# Mutating a nanobody against a bacterial oxidoreductase

The target was a bacterial NAD(P)H-dependent oxidoreductase, or possibly one domain of it.

Target sequence: MKITVLVGNPGAKSRTLALAQSLAEAIVSRLGLDDAAVQTIDLADHASELFDWGSATVSAFNTAVAGSDLVLVASPTYKAAYTGMLKAFLDRYDTNGLAGVIAIPVMTGGSPAHMLAPDTTLRPLLVELGASVPTRSLYVMTSQLDGMDAIFSQWLDANERALAGALRIPA

The site joined a strand, A37 to D42, to a helical region running from D45 to A64. There the target offered a nonpolar patch around A56, A60, F61 and A64, alongside the polar H46 and the acidic D45 and E49.

Starting nanobody: QVQLQESGGGLVQAGGSLRLSCKASGIIFKRYFMTWYRQAPGKERELVALILSLGYAKTVDSVKGRFTISRDNVQNTVYLEMNNLKPEDTAVYYCNARGLTSSANYWGQGTQVTVSS

Co-folded model of the target and the binder:
Amino acid sequence: MKITVLVGNPGAKSRTLALAQSLAEAIVSRLGLDDAAVQTIDLADHASELFDWGSATVSAFNTAVAGSDLVLVASPTYKAAYTGMLKAFLDRYDTNGLAGVIAIPVMTGGSPAHMLAPDTTLRPLLVELGASVPTRSLYVMTSQLDGMDAIFSQWLDANERALAGALRIPA
Amino acid sequence: QVQLQESGGGLVQAGGSLRLSCKASGIIFKRYFMTWYRQAPGKERELVALILSLGYAKTVDSVKGRFTISRDNVQNTVYLEMNNLKPEDTAVYYCNARGLTSSANYWGQGTQVTVSS
Repeated sequence: MKITVLVGNPGAKSRTLALAQSLAEAIVSRLGLDDAAVQTIDLADHASELFDWGSATVSAFNTAVAGSDLVLVASPTYKAAYTGMLKAFLDRYDTNGLAGVIAIPVMTGGSPAHMLAPDTTLRPLLVELGASVPTRSLYVMTSQLDGMDAIFSQWLDANERALAGALRIPA
Repeated sequence: QVQLQESGGGLVQAGGSLRLSCKASGIIFKRYFMTWYRQAPGKERELVALILSLGYAKTVDSVKGRFTISRDNVQNTVYLEMNNLKPEDTAVYYCNARGLTSSANYWGQGTQVTVSS
């Protein structure tokens, strides 16, 4: 089982990164995936290469994401959507470039007015690229980050059967 | 103190093989992706191969099928196995460690590979 956490926050070591990594740990624990290989790619640390179409580094990141069983795709909410940085990375795929990948859109934001942003903006992008998104997306307000364990528990209670089924894990 | 120590370079005849090693210390190795670069005299340093922390590897087209990169996360070592060496592979080979979740970027001192015709 290969799990990738992909983070599109322009700032390194962001709260969005911390949230997404913690969610990956919670999924591994809840689904009993002790042998899962988890890798994080923080695009902020590689921003200067995202528009270099000849970058072997960014190309390797694209292929590693596409070769994952599960990808958590995480972004802060900018202008009611994912960041331009995340879009620049994802634009490098051809049509169906994420075929066979199970994806979970994860977004952070400052307002409940944007609670549907991951499902209305990021989910359609991932589906366009051929990913399967079997769960509700996760939206967490930055004011709620101190209580994220409870948020993860509730999200997993609602979504673990769909996620386990998509990953072909016995229930 | 972070150190990347390359070894395994030397003189070899065309068609020969070498195995380069790079041992890392002072880092949490699994948080880094590892890259081999090379620099021939009078040329720019170029990427040869890279390997992510989970073992996904990529080599450039000019060495595809001849060079293999691997890593040992227990021994904190990355390897470059070079087969069917050609005179154009002559260069100083550098080990590089870059953070997956940080801006950290470390370089080894390099090891000379010379392929005679």

Both chains are numbered sequentially, without an antibody numbering scheme. All structures and binding effects described here were computed, and none was measured. Each round mutated the incumbent, the best design up to that point.

## Round 1: T101->S

The binder was altered by T101->S in CDR3, and its predicted grip tightened greatly. Threonine had rested against target T40 and D42. Serine kept only T40, while the neighbouring binder residue L100 gained a backbone hydrogen bond to target H46. Removing a methyl group may have let the loop settle more favorably. This variant became the incumbent.

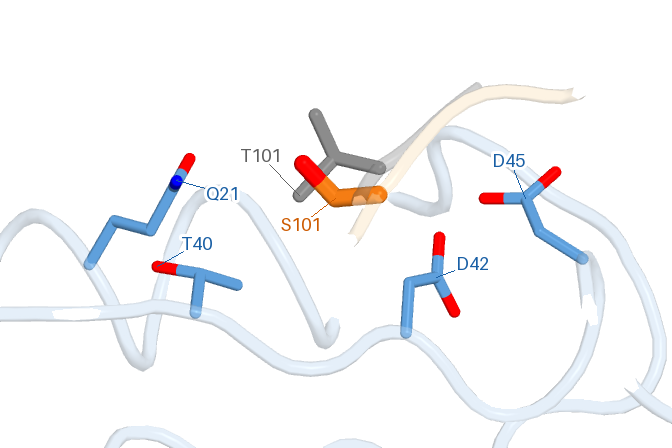
T101->S near target T40, D42 and D45, with the old side chain gray, the new one orange and target residues blue. Here and below, any dashes link polar atoms that lie close in one sampled model; the description keeps to bonds found in a majority of the models.

## Round 2: L50->Y and G99->D

For the variant with L50->Y and G99->D, binding was expected to be far weaker than the incumbent's. In CDR2, L50 had covered target A56 and A60; in CDR3, G99 had made a backbone hydrogen bond to target H46. No reliable binding geometry emerged. Either tyrosine's bulk or the loss of glycine's flexibility could have been responsible, and both mutations were dropped.

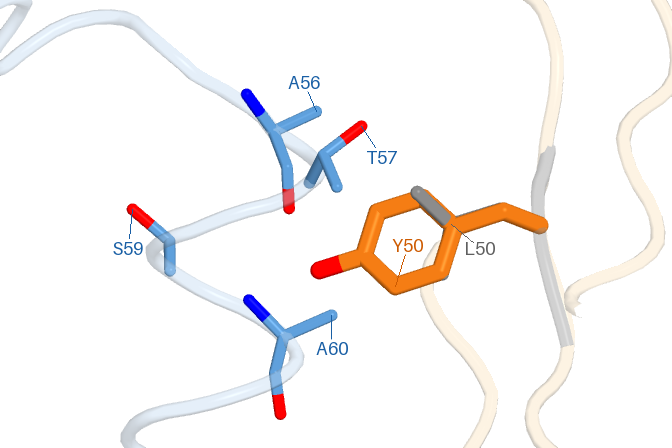
L50->Y, overlaid on the earlier pose, with target A56, T57, S59 and A60.

## Round 3: R98->S

With R98->S in CDR3, predicted binding deteriorated sharply. Arginine had formed a salt bridge with target E49, which a short, neutral serine cannot replace. The variant could not be placed with confidence, suggesting that this charge pair helped anchor the loop. R98 stayed.

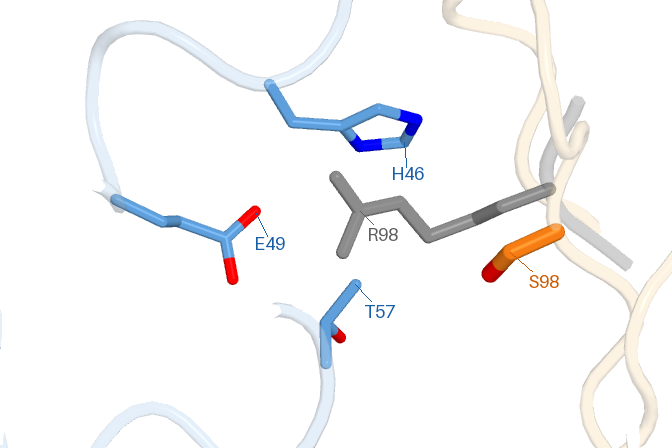
R98->S with target H46, E49 and T57.

## Round 4: Y56->F

The binder with Y56->F in CDR2 was predicted to outbind the incumbent. Tyrosine had lain against target A60 and T63, and phenylalanine reached A64 as well, although binder L52 lost contact with target A60. This largely nonpolar surface apparently suited a ring without a hydroxyl. The mutation was kept.

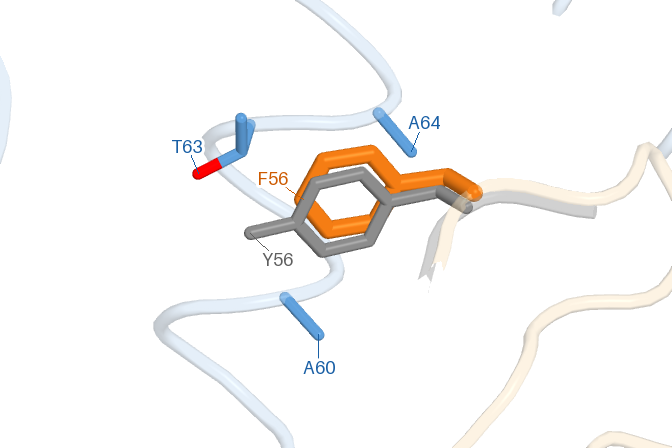
Y56->F with target A60, T63 and A64.

## Round 5: L54->V, K58->V and G99->S

Together, L54->V, K58->V and G99->S greatly loosened the modelled grip. In CDR2, L54 had lain along target A37, V38 and Q39, while K58 had hydrogen-bonded to target S59 and touched A60. Valine shortened both side chains, and serine replaced the glycine that had bonded to target H46. With no dependable pose, the causes could not be separated. The incumbent stood.

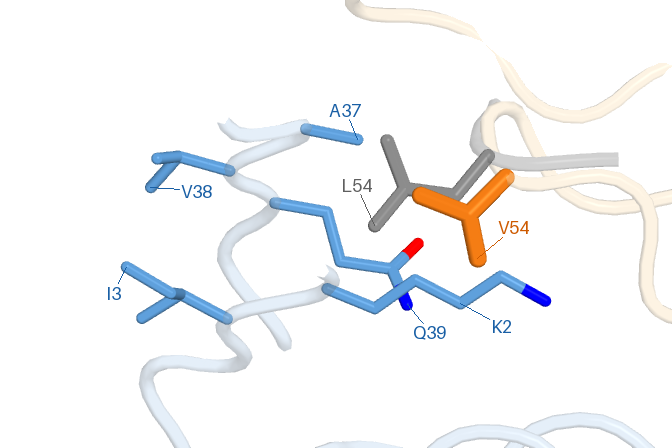
L54->V with target A37, V38 and Q39.

## Round 6: F33->V, R98->L and L100->F

Much weaker binding was expected from F33->V, R98->L and L100->F. F33, in CDR1, had touched target H46, T57 and F61, and L100 had combined contact with target F61 and backbone bonds to D42 and H46. The new arrangement was uncertain. Losing the R98 salt bridge might have sufficed, as in round 3, so little could be inferred about the other two mutations. None was retained.

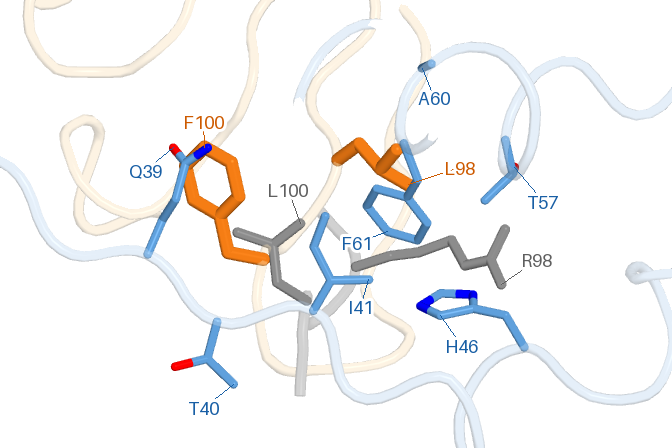
L100->F and R98->L with target I41, H46, T57 and F61.

## Round 7: F33->I, L54->F and F56->I

With F33->I, L54->F and F56->I, computed binding improved. I33 kept target F61 but gave up H46 and T57, F54 added target K2 to its strand contacts, and I56 held the same partners as F56. Elsewhere, binder L50 shifted from target A60 to T57, binder L52 regained A60, and binder K58 gained a hydrogen bond to target T63. Smaller side chains may have allowed a better fit to the helix, but no single mutation could be credited. All three went forward.

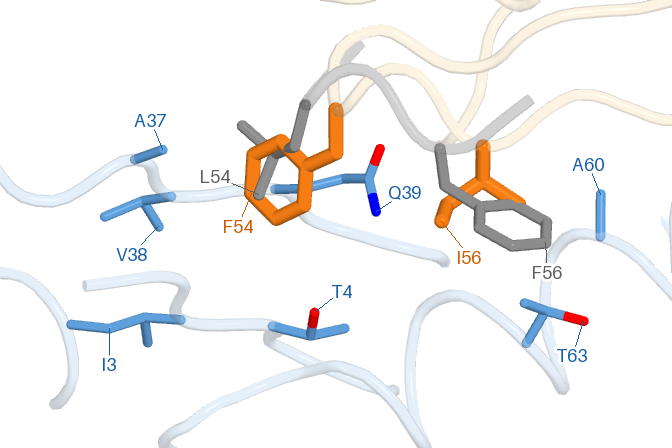
L54->F and F56->I with target A37, V38, Q39, A60 and T63.

## Round 8: S102->N

The binder with S102->N in CDR3 was predicted to fall far short of the incumbent. S102 had made a backbone hydrogen bond to target D45. Asparagine could in principle do the same, so the contacts did not explain why the variant lacked a convincing pose. Serine remained.

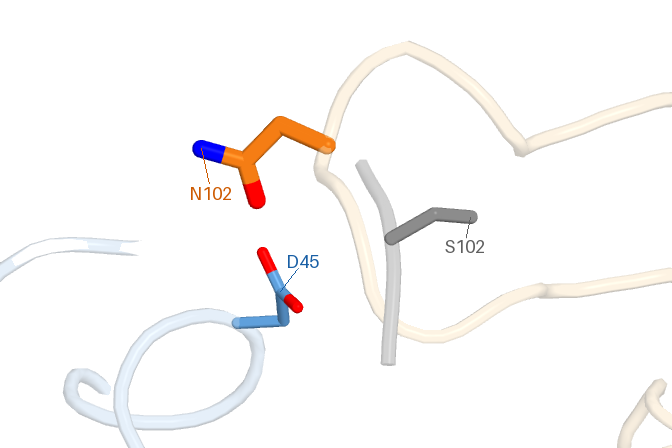
S102->N, overlaid on the earlier pose, with target D45.

## Round 9: F54->L and L100->M

The mutations F54->L and L100->M tightened the predicted grip. The restored L54 touched target A37 and Q39, releasing K2 and V38. M100 preserved the backbone bonds to target D42 and H46 and the contact with F61, and also reached I41; binder R98 now leaned on target H46. Methionine's longer, flexible chain plausibly fitted better between strand and helix, though its effect was not isolated. Both mutations were adopted.

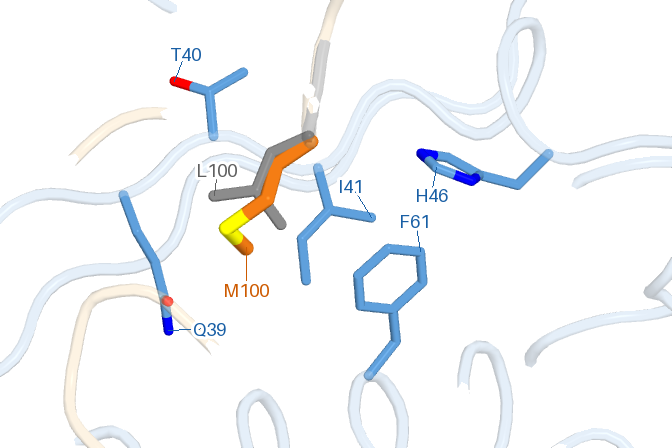
L100->M with target I41, H46 and F61.

## Round 10: R98->E and S103->R

For R98->E with S103->R, both in CDR3, binding was expected to be weaker than the incumbent's. E98 still touched target H46, but set a negative charge beside E49 in place of the salt bridge. S103 had only grazed target D45, and R103 merely brushed D45 and A12. Repulsion was the likely cost, although the contacts left unclear why this variant held a defined pose when R98->S had not. The pair was discarded.

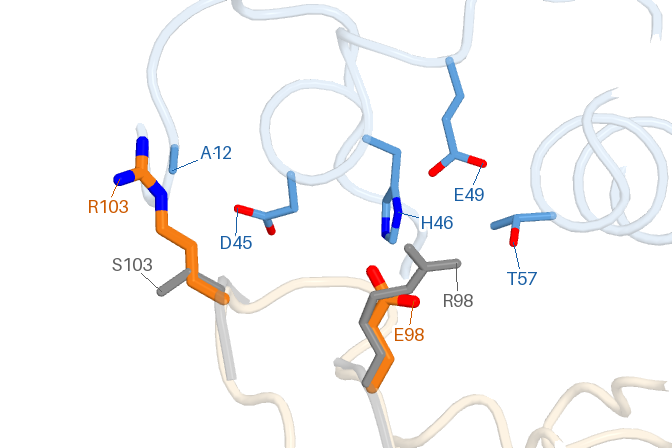
R98->E and S103->R with target A12, D45, H46 and E49.

## Round 11: L52->F and S102->A

With L52->F and S102->A, modelled binding deteriorated severely. L52, in CDR2, had sat against target A60 and F61, and S102 had bonded to target D45. No trustworthy complex resulted. A rigid ring may have crowded the helix, but position 102 had already proved sensitive. Neither mutation was kept.

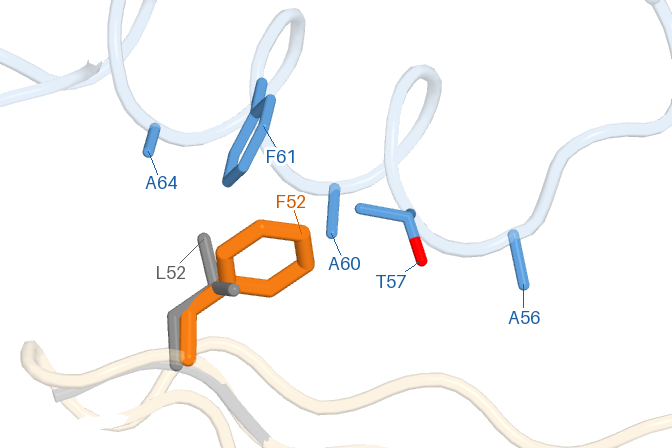
L52->F, overlaid on the earlier pose, with target A60, F61 and A64.

## Round 12: K58->V and M100->L

The binder with K58->V and M100->L was predicted to underperform the incumbent by a wide margin. V58 touched target A56 and A60 but lacked lysine's hydrogen bonds to S59 and T63. L100 lost target I41 and the backbone pairing with D42. Binder R98 also stopped leaning on target H46, while binder S53 gained a hydrogen bond to target Q39. Losses on both helix and strand probably outweighed that gain, and the incumbent stood.

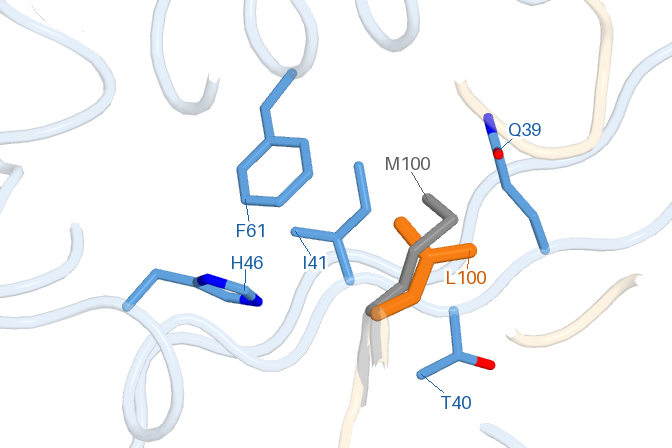
M100->L with target I41, H46 and F61.

## Round 13: S102->G

Altering the binder by S102->G loosened its computed grip. The backbone bond to target D45 survived, but binder S101 lost contact with target T40. Serine may have helped shape the loop in a way that neither flexible glycine nor larger asparagine could. It was retained.

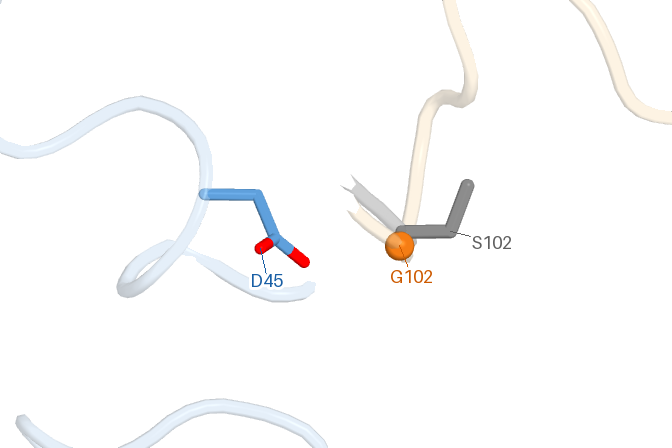
S102->G with target D45.

## Round 14: L52->M, S101->T and S103->G

For L52->M, S101->T and S103->G, far weaker binding was expected. The original residues had met target A60 and F61, T40, and marginally D45, respectively; their replacements could not be located reliably. Undoing the mutation of round 1 was a plausible cause, though the others may have contributed. All were dropped.

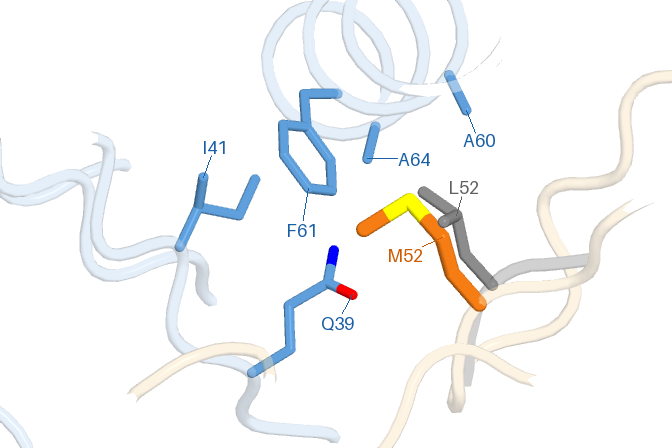
L52->M with target A60, F61 and A64.

## Round 15: L52->E

With L52->E, predicted binding fell steeply. Leucine had covered target A60 and F61, and the variant had no well-defined pose. Burying a carboxylate against these nonpolar residues would probably cost it its water without supplying a partner. L52 stayed.

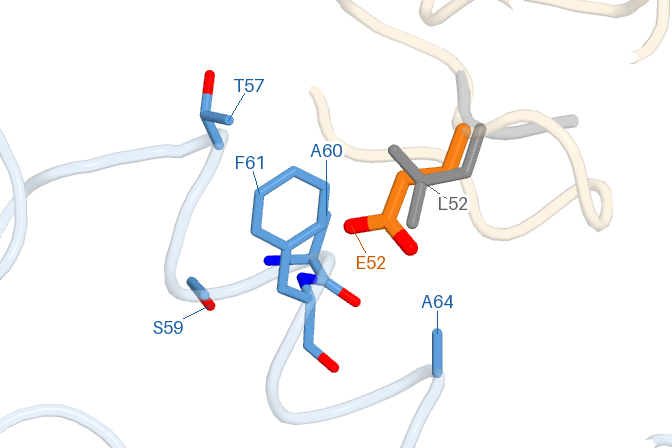
L52->E, overlaid on the earlier pose, with target A60, F61 and A64.

## Round 16: G99->D and S101->H

The binder with G99->D and S101->H was predicted to trail the incumbent badly. G99 had bonded to target H46 and S101 had touched target T40, but no credible arrangement emerged for their replacements. Both mutations added bulk to a loop that seemed to have little room, and aspartate brought negative charge toward an acidic surface. Neither was carried forward.

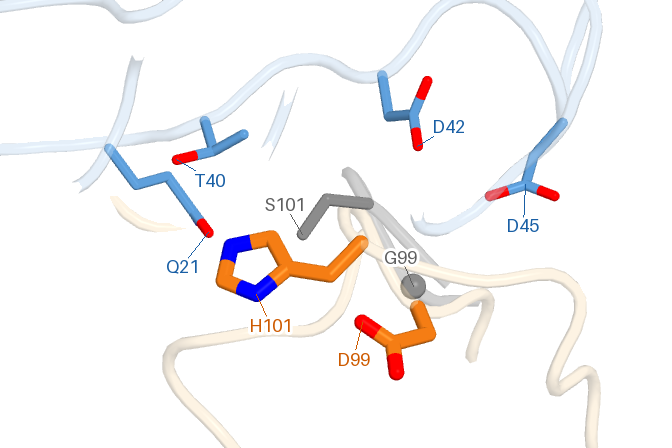
S101->H and G99->D with target T40, D42 and D45.

## The resulting design and the target's preferences

The best design was that of round 9. It differed from the start by F33->I, Y56->I, L100->M and T101->S, and was predicted to bind far better.

Final nanobody: QVQLQESGGGLVQAGGSLRLSCKASGIIFKRYIMTWYRQAPGKERELVALILSLGIAKTVDSVKGRFTISRDNVQNTVYLEMNNLKPEDTAVYYCNARGMSSSANYWGQGTQVTVSS

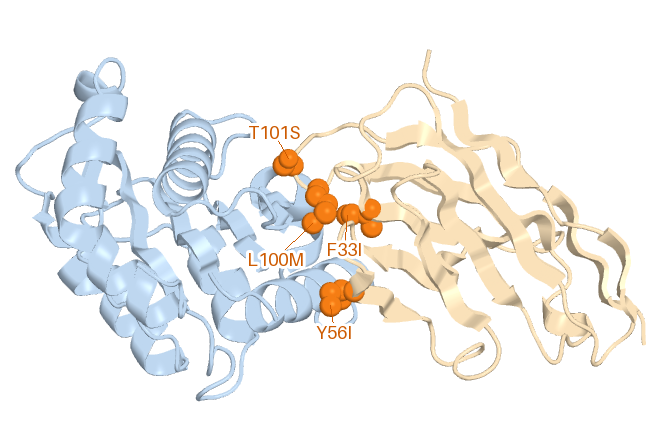
The final complex, with the target pale blue, the binder pale orange and side chains that differ from the start as orange spheres.

Over the target's helix from A56 to A64, the predictions favored aliphatic binder residues: I33, framework L47, L50, L52 and I56. Binder K58 supplied hydrogen bonds to target S59 and T63, and binder L54 covered the adjacent strand. In CDR3 they favored arginine at 98 opposite target E49, glycine at 99, and serines at 101 and 102. Between these, a flexible hydrophobic M100 reached target I41 and F61 while pairing its backbone with D42.

The clearest things to avoid, by these predictions, were losing the positive charge at binder position 98, placing an acid at 52, enlarging 101 and replacing S102. Aromatic rings at 50, 52 or 100, valine at 58 and side chains at 99 also fared poorly, but were only tested alongside other mutations.